# Tuning a minibinder against a HeH/LEM domain-containing protein

The target is a HeH/LEM domain-containing protein, with this sequence: MKRILYFTRDFSAENIAFAKEKGLIMRNLGAYHSSDTLENADAVCGEVPERYQHLPLFDLGQGGDPKDELTKLKVDEIKAKLTALQVSFEPNAKKDELIALLVTAQEGEQDDPKDTQ

The starting design is a 91-residue minibinder: QSFLVKRFYRILKRIVKKYFTKEDISILLLIYESNPDSIADALQYVLRKKIVELLGVSPKEADRIIYNMFGGGKEAYKEAASIIIEELKNQ

Modelled complex:
């Protein structure tokens, strides 16, 4: 099993389940300090701090980015998920548009990602 | 080292007992079961939320306050966090 560090500010139950499914070790970016002892890891993902950017980046399709999982779904399946979340969409919307809507709907339950001060 | 762990444990236990909701505790237990290596990170996330709520400060200021309380003993903080979460799991 590889050690993959996932740097995030989002510790919602949904993101914890995502990290568990993909075998990611969550690290709280809010608790990160540049003087901290550098951890050993095989790869990194998320909002990767400068000191870890020399490590291999965990890629789309290897550990399962939620967006990558959505691209594998058929258009009908994506529409079903949007309907379950009560999100409106154009009946003739393109797959990319539907995925963007679904990602946005799922991200709306996270802490403010713009609070980086 | 064990002195610092005991000090951090007492502080954290008081905060958890007084201010953590059932929802907060469930998040910590979920990550403890799935990724115990991340439990200190998850505890810091919940502490940040509580400090923002209680003191009315920005999330960045809350992170600074937490760092001032525990940042000089990160290994002791991790050990204290693990002890507390193990106790919560066994309740």
């Amino acid at each position: 099993m590889k050690r993959i560090l996932y740097f995030t500010r989002d510790f919602s139950a949904e993101n914890i389940a995502f990290a568990k499914e993909k075998g990611l070790i969550m690290r709280n970016l809010g608790a990160y300090h540049s003087s901290d002892t550098l951890e050993n890891a095989d790869a990194v993902c998320g909002e990767v701090p400068e000191r870890y950017q020399h490590l291999p980046l965990f890629d789309l399709g290897q550990g399962g980015d939620p967006k990558d999982e959505l691209t594998k779904l058929k258009v009908d399946e994506i529409k079903a998920k949007l309907t379950a979340l009560q999100v409106s969409f154009e009946p003739n919307a393109k797959k990319d548009e539907l995925i963007a809507l679904l990602v946005t709907a799922q991200e709306g339950e996270q802490d403010d990602p713009k609070d980086t001060q | 080292q064990s002195f610092l762990v005991k000090r951090f444990y007492r502080i954290l236990k008081r905060i958890v007992k007084k201010y953590f909701t059932k929802e907060d505790i469930s998040i910590l237990l979920l990550i403890y079961e799935s990724n115990p290596d991340s439990i200190a990170d998850a505890l810091q996330y919940v502490l940040r939320k509580k400090i923002v709520e209680l003191l009315g400060v920005s999330p960045k200021e809350a992170d600074r306050i937490i760092y001032n309380m525990f940042g000089g003993g990160k290994e002791a903080y991790k050990e204290a966090a693990s002890i507390i979460i193990e106790e919560l799991k066994n309740q």

All structures and binding effects described here are predicted by computation; none has been measured.

## Helices 3 and 4

Round 1 makes Y67T in the starting design, our first parent sequence, and predicted affinity holds about steady. Y67, on binder helix 4, rests against target H33. The shorter threonine only grazes that histidine, and binder D63 loses its contact with target G30. Neither contact seems to contribute much, and the parent sequence keeps Y67.

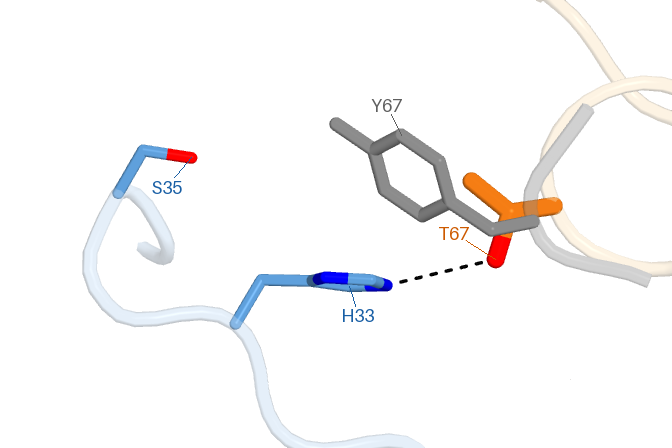
Y67T beside target H33 and S35, with the old side chain in gray, the new one in orange and target residues in blue. These views use one predicted model apiece and draw its polar contacts as dashes; the discussion ignores those that don't recur across predictions.

In round 2, A42E, predicted affinity falls. A42 lies on binder helix 3 with its methyl group against target F11; with glutamate there, the binder cannot be placed reliably on the target. A longer, charged side chain is probably a poor neighbor for the nonpolar ring, and alanine stays.

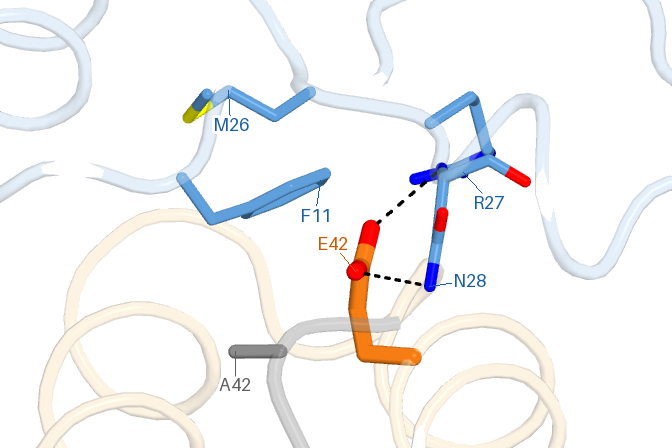
A42E with target F11, M26, R27 and N28.

Round 3 brings Q44Y, and predicted affinity rises. On helix 3, the glutamine hydrogen-bonds to target N28 and touches target A31. Tyrosine instead hydrogen-bonds to the backbone of target G30 and lies against both G30 and A31. Such small residues leave room for a flat ring to approach the backbone, which may explain the gain. Q44Y enters the parent sequence.

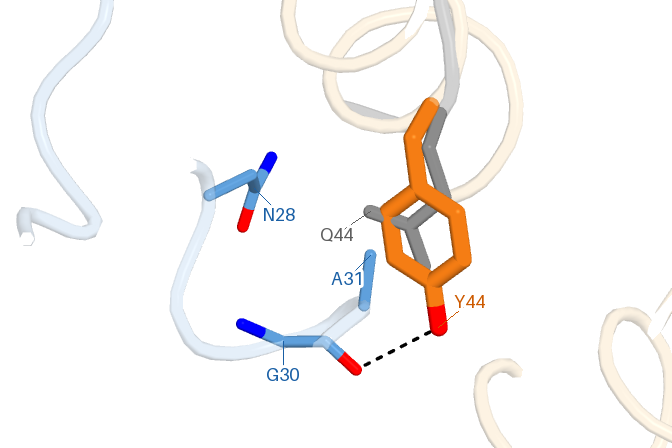
Q44Y with target N28, G30 and A31, the old binder superimposed on the new pose.

With A42K in round 4, predicted affinity falls sharply. Where alanine fits against target F11, lysine leaves no dependable model of the complex, and it is dropped. Long side chains of either charge have now done worse here, suggesting that the position needs something small and nonpolar.

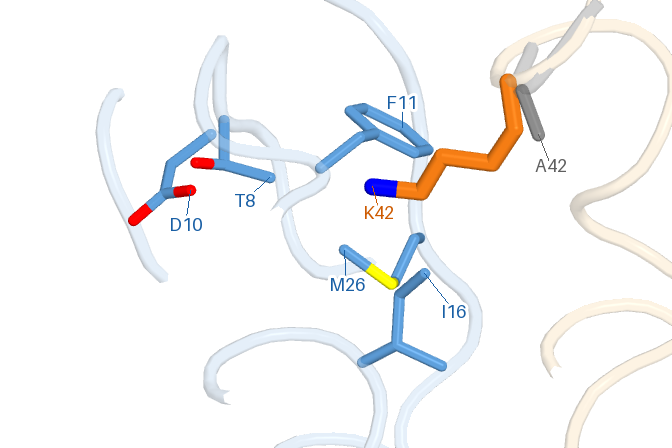
A42K overlaid on the earlier pose, with target T8, D10, F11, I16 and M26.

Round 5 tries Y45L, and predicted affinity falls steeply. Binder Y45, a helical turn beyond A42, also leans on target F11, whereas the leucine variant has no convincing bound arrangement. Since leucine is hydrophobic too, the ring's shape or reach may be what counts. Y45 is retained.

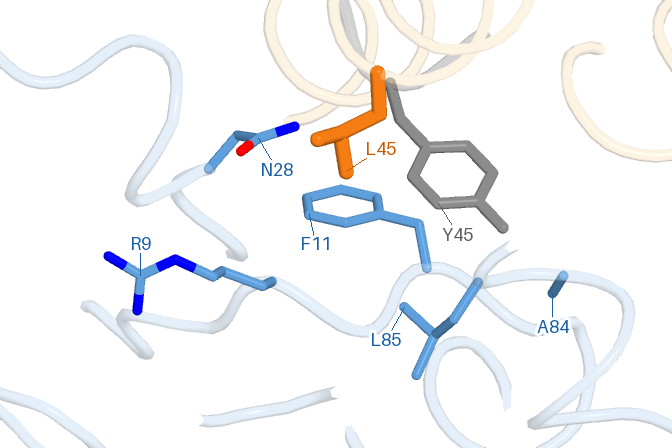
Y45L overlaid on the earlier pose, with target R9, F11, N28, A84 and L85.

D41E, in round 6, produces a large fall in predicted affinity. D41 on helix 3 nestles against target F11, R27 and N28, forms a salt bridge with R27, and hydrogen-bonds with N28 through backbone atoms on both sides. Glutamate keeps the charge, yet the binder's placement becomes uncertain. Its extra methylene probably pushes the carboxylate out of a closely fitted site. The parent sequence is unchanged.

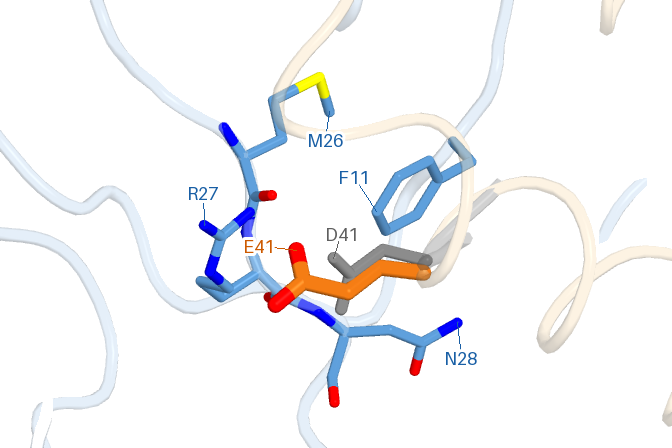
D41E overlaid on the earlier pose, with target F11, M26, R27 and N28.

## The binder's loops

Round 7 introduces N35D, and predicted affinity falls a long way. N35, in the loop before helix 3, hydrogen-bonds to the backbone of target L24 in the starting design, though in the current parent it only brushes target L24 and I25. Aspartate yields no trustworthy complex and is discarded. It has nearly the same shape, so the likely trouble is exchanging a neutral hydrogen-bond donor for a negative charge near backbone carbonyls.

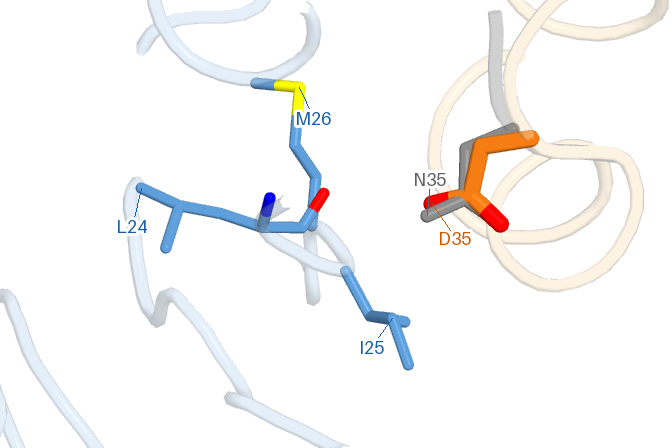
N35D beside target L24, I25 and M26.

For S38A, in round 8, predicted affinity falls heavily. This loop serine touches target M26 and hydrogen-bonds to its backbone, within a target strand. Alanine lacks the hydroxyl, and the variant finds no well-defined position on the target. That points to the hydrogen bond as an anchor, and S38 remains.

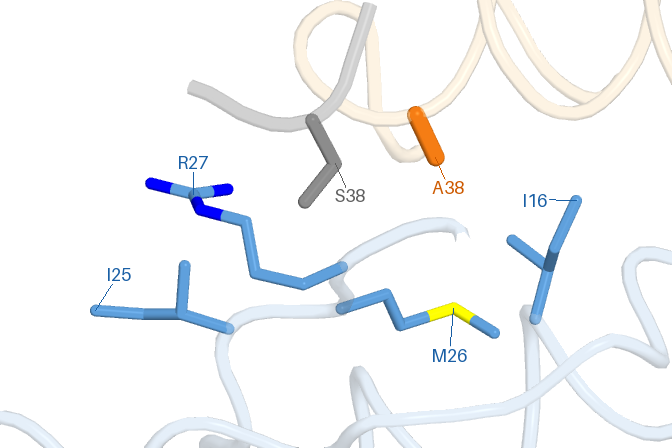
S38A with target I16, I25, M26 and R27.

Round 9 makes F20L, and predicted affinity rises. Neither side chain at this binder loop position keeps a consistent contact with the target, and elsewhere binder I31 loses touch with target F11. The contacts do not explain the gain, although a change in the binder's own packing is possible. The parent sequence now carries F20L+Q44Y.

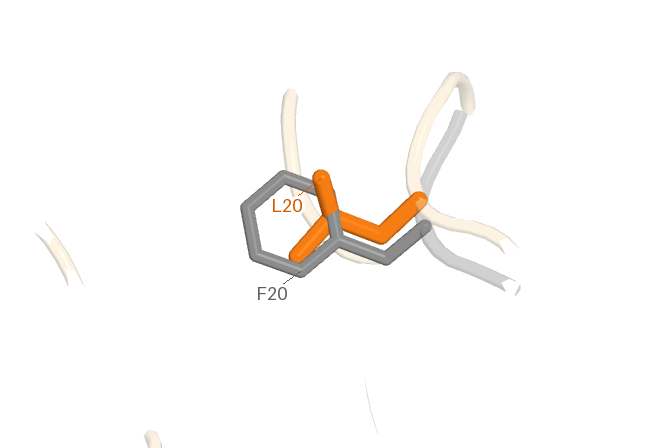
F20L, with no target residue near enough to draw.

## Polar contacts from target R27 to H33

Y67E is the mutation in round 10, and predicted affinity falls sharply. The binder's tyrosine lies against target H33, but with glutamate no reliable complex emerges. Threonine was tolerated in an earlier parent, so loss of the ring alone is an unlikely cause. The negative charge is the better suspect, perhaps because target D36 lies in the same region. Y67 stays.

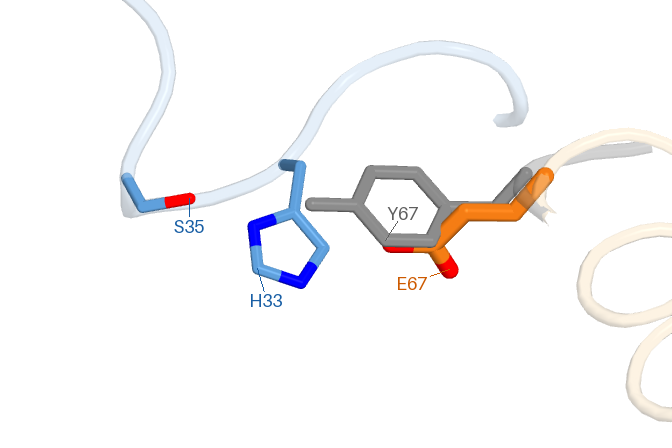
Y67E overlaid on the earlier pose, with target H33 and S35.

In round 11, D41A, predicted affinity falls far below that of the parent sequence. Alanine cannot reproduce the aspartate's salt bridge to target R27 or its side-chain hydrogen bond to the backbone of target N28, and it offers less surface to target F11. The binding mode becomes unclear. Together with D41E, this suggests that both charge and length matter, and D41 is kept.

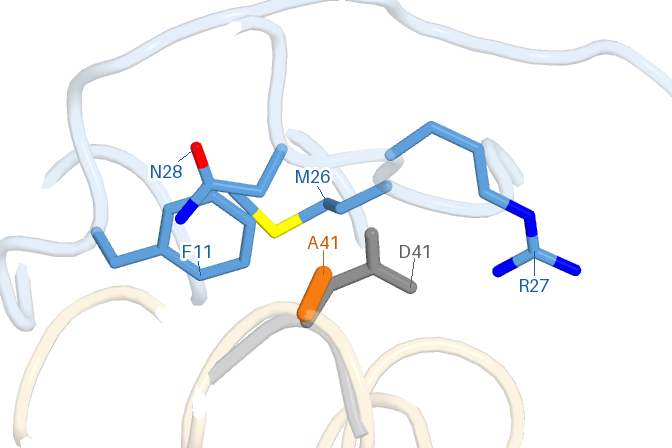
D41A overlaid on the earlier pose, with target F11, M26, R27 and N28.

Round 12 tests D37N, and the fall in predicted affinity is large. From the binder loop, D37 forms salt bridges with target R3 and R27, touches target I25, and hydrogen-bonds to R27 through its own backbone. Asparagine could in principle preserve the shape and backbone bond, yet the binder is no longer securely placed. The charge appears essential, so aspartate remains.

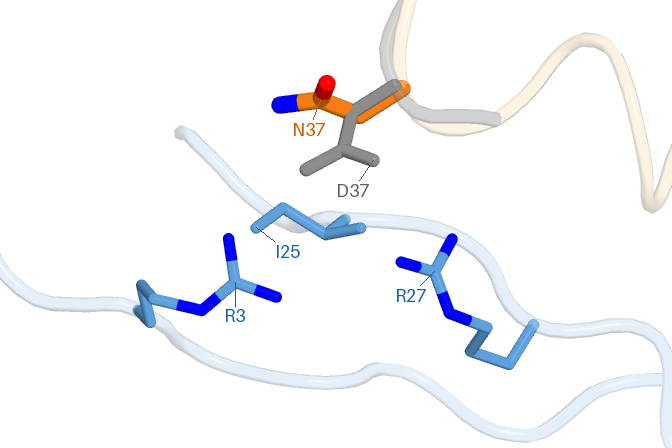
D37N overlaid on the earlier pose, with target R3, I25 and R27.

With Y44E in round 13, predicted affinity falls steeply. In the parent sequence, Y44 covers target N28, G30 and A31 and hydrogen-bonds to the G30 backbone. Glutamate gives no credible bound structure and is set aside. Tyrosine and the original glutamine are both neutral and able to donate a hydrogen bond, whereas glutamate is neither, which may be why it suits this patch so poorly.

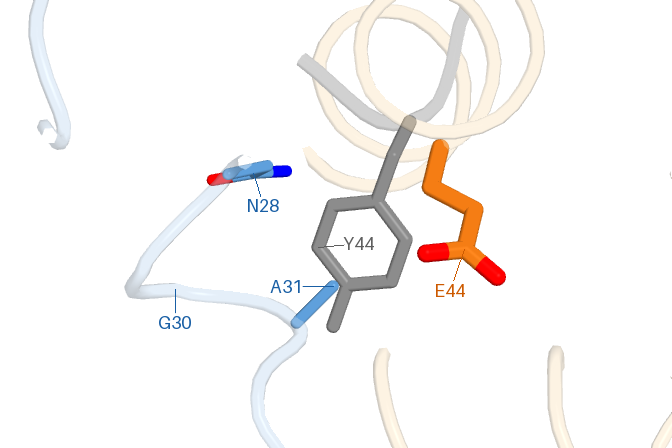
Y44E with target N28, G30 and A31.

## Helix 5 opposite target R27

Round 14 makes K78R, and predicted affinity falls. K78, on binder helix 5, sits near the likewise positive target R27. Arginine keeps that repulsive pairing and now presses against R27, while adding a salt bridge to target E39. Elsewhere, binder D41 gains contact with target M26, and binder L30 loses target A13. Crowding R27 may cost more than the new salt bridge returns. K78 stays.

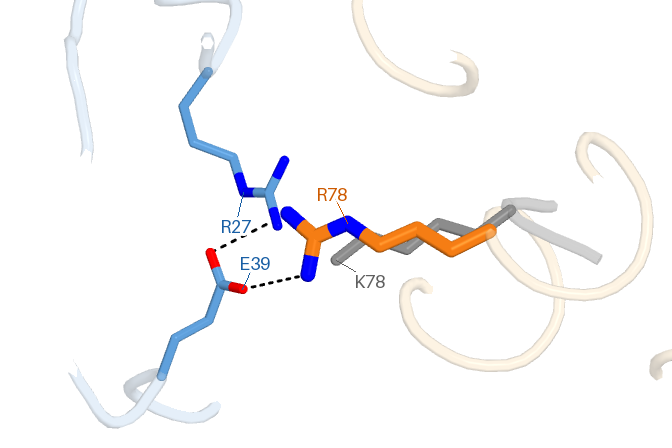
K78R beside target R27 and E39.

K78Y follows in round 15, and predicted affinity falls sharply. Tyrosine removes the like-charge pairing and only skims target R27, but binder D37 loses its salt bridge to that arginine. Both replacements at position 78 are bulkier than lysine, so both may disturb the arrangement around R27. The parent sequence again keeps lysine.

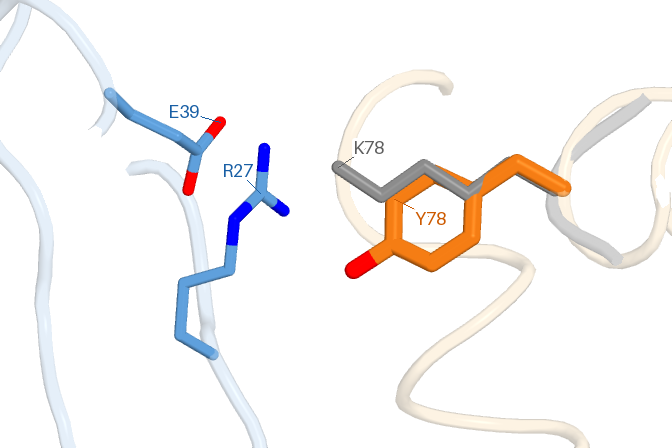
K78Y beside target R27 and E39.

## The loop beside target M26

Round 16 tries N35F, and predicted affinity falls greatly. In the current parent, N35 makes only glancing contact with target I16, A19, K20, L24, I25 and M26. Phenylalanine leaves the complex unresolved and is not kept. Light contact with hydrophobic neighbors need not mean an empty pocket: the ring may be too large, and it cannot donate a hydrogen bond.

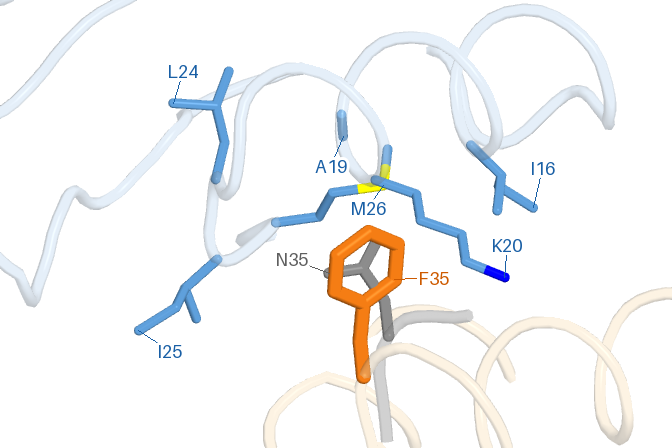
N35F among target I16, A19, K20, L24, I25 and M26.

N35Q, in round 17, leaves predicted affinity essentially level. Where asparagine just reaches its neighbors, glutamine settles against target M26 and hydrogen-bonds to its backbone, and binder I31 regains contact with target F11. These additions bring no clear benefit, so N35 stays. Taken with N35D and N35F, the result suggests that a neutral amide matters more here than exact length.

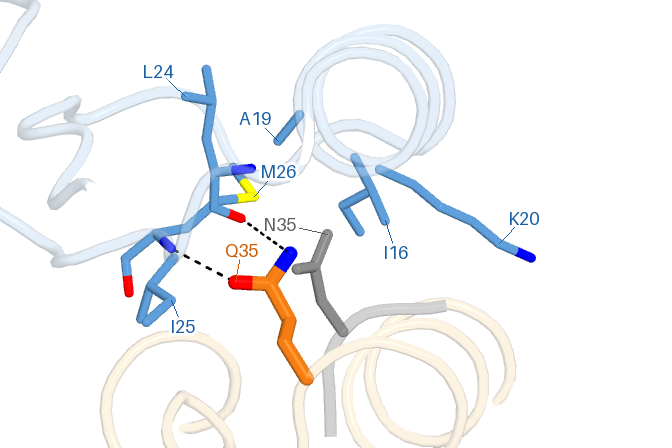
N35Q among target I16, A19, K20, L24, I25 and M26.

## Helix 3 opposite target R9

Round 18 makes R48Q, and predicted affinity rises. R48 on binder helix 3 holds a positive charge close to target R9, while glutamine has no persistent contact with the target. Relief of repulsion is the likely reason, with glutamine still polar enough to face water. R48Q is carried forward.

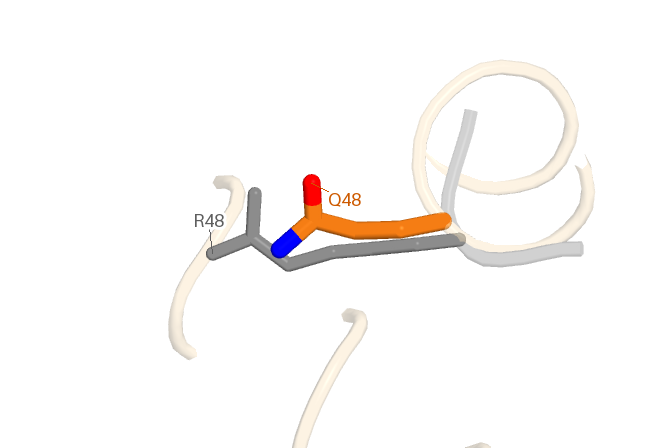
R48Q, with no target residue close enough to show.

## The whole interface

The best design is F20L+Q44Y+R48Q. Its predicted affinity is far above that of the starting design, and its interface is modelled with confidence.

Its sequence is: QSFLVKRFYRILKRIVKKYLTKEDISILLLIYESNPDSIADALYYVLQKKIVELLGVSPKEADRIIYNMFGGGKEAYKEAASIIIEELKNQ

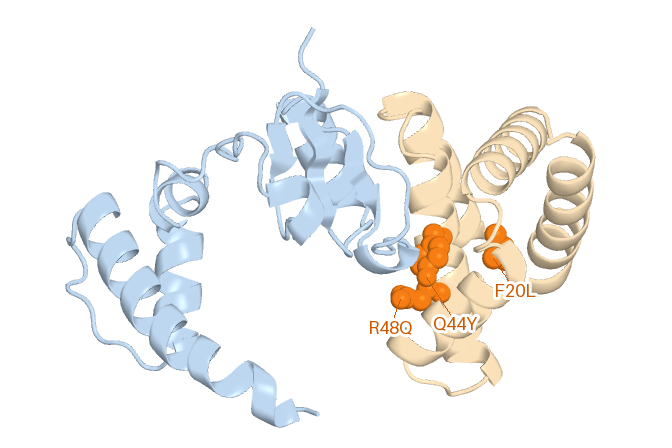
The final complex, with the target in pale blue, the binder in pale orange and side chains that differ from the start as orange spheres.

The predictions favor a binder that grips the target strand from I25 to N28 with closely fitted polar groups. Binder D37 supplies a negative charge for target R3 and R27, binder S38 a hydroxyl for the backbone of target M26, and binder D41 a short acidic side chain for target R27 and N28. Binder position 35 does best with a neutral amide, either asparagine or glutamine.

Around this center, the models prefer a small A42 and an aromatic Y45 on the binder against target F11, and binder Y44 across target G30 and A31. Binder I27, L30 and I31 cover the patch formed by target A13 and I16, and binder K74 pairs with target D36, though no mutation tests these contacts.

The predictions argue against long charged residues at binder position 42, negative charge at 35, 44 or 67, a large ring at 35, and bulkier replacements for K78. Like-charge pairs need judging individually: neutral glutamine at binder position 48 is favored opposite target R9, whereas near target R27, preserving the existing salt bridges appears to matter more than removing a repulsion.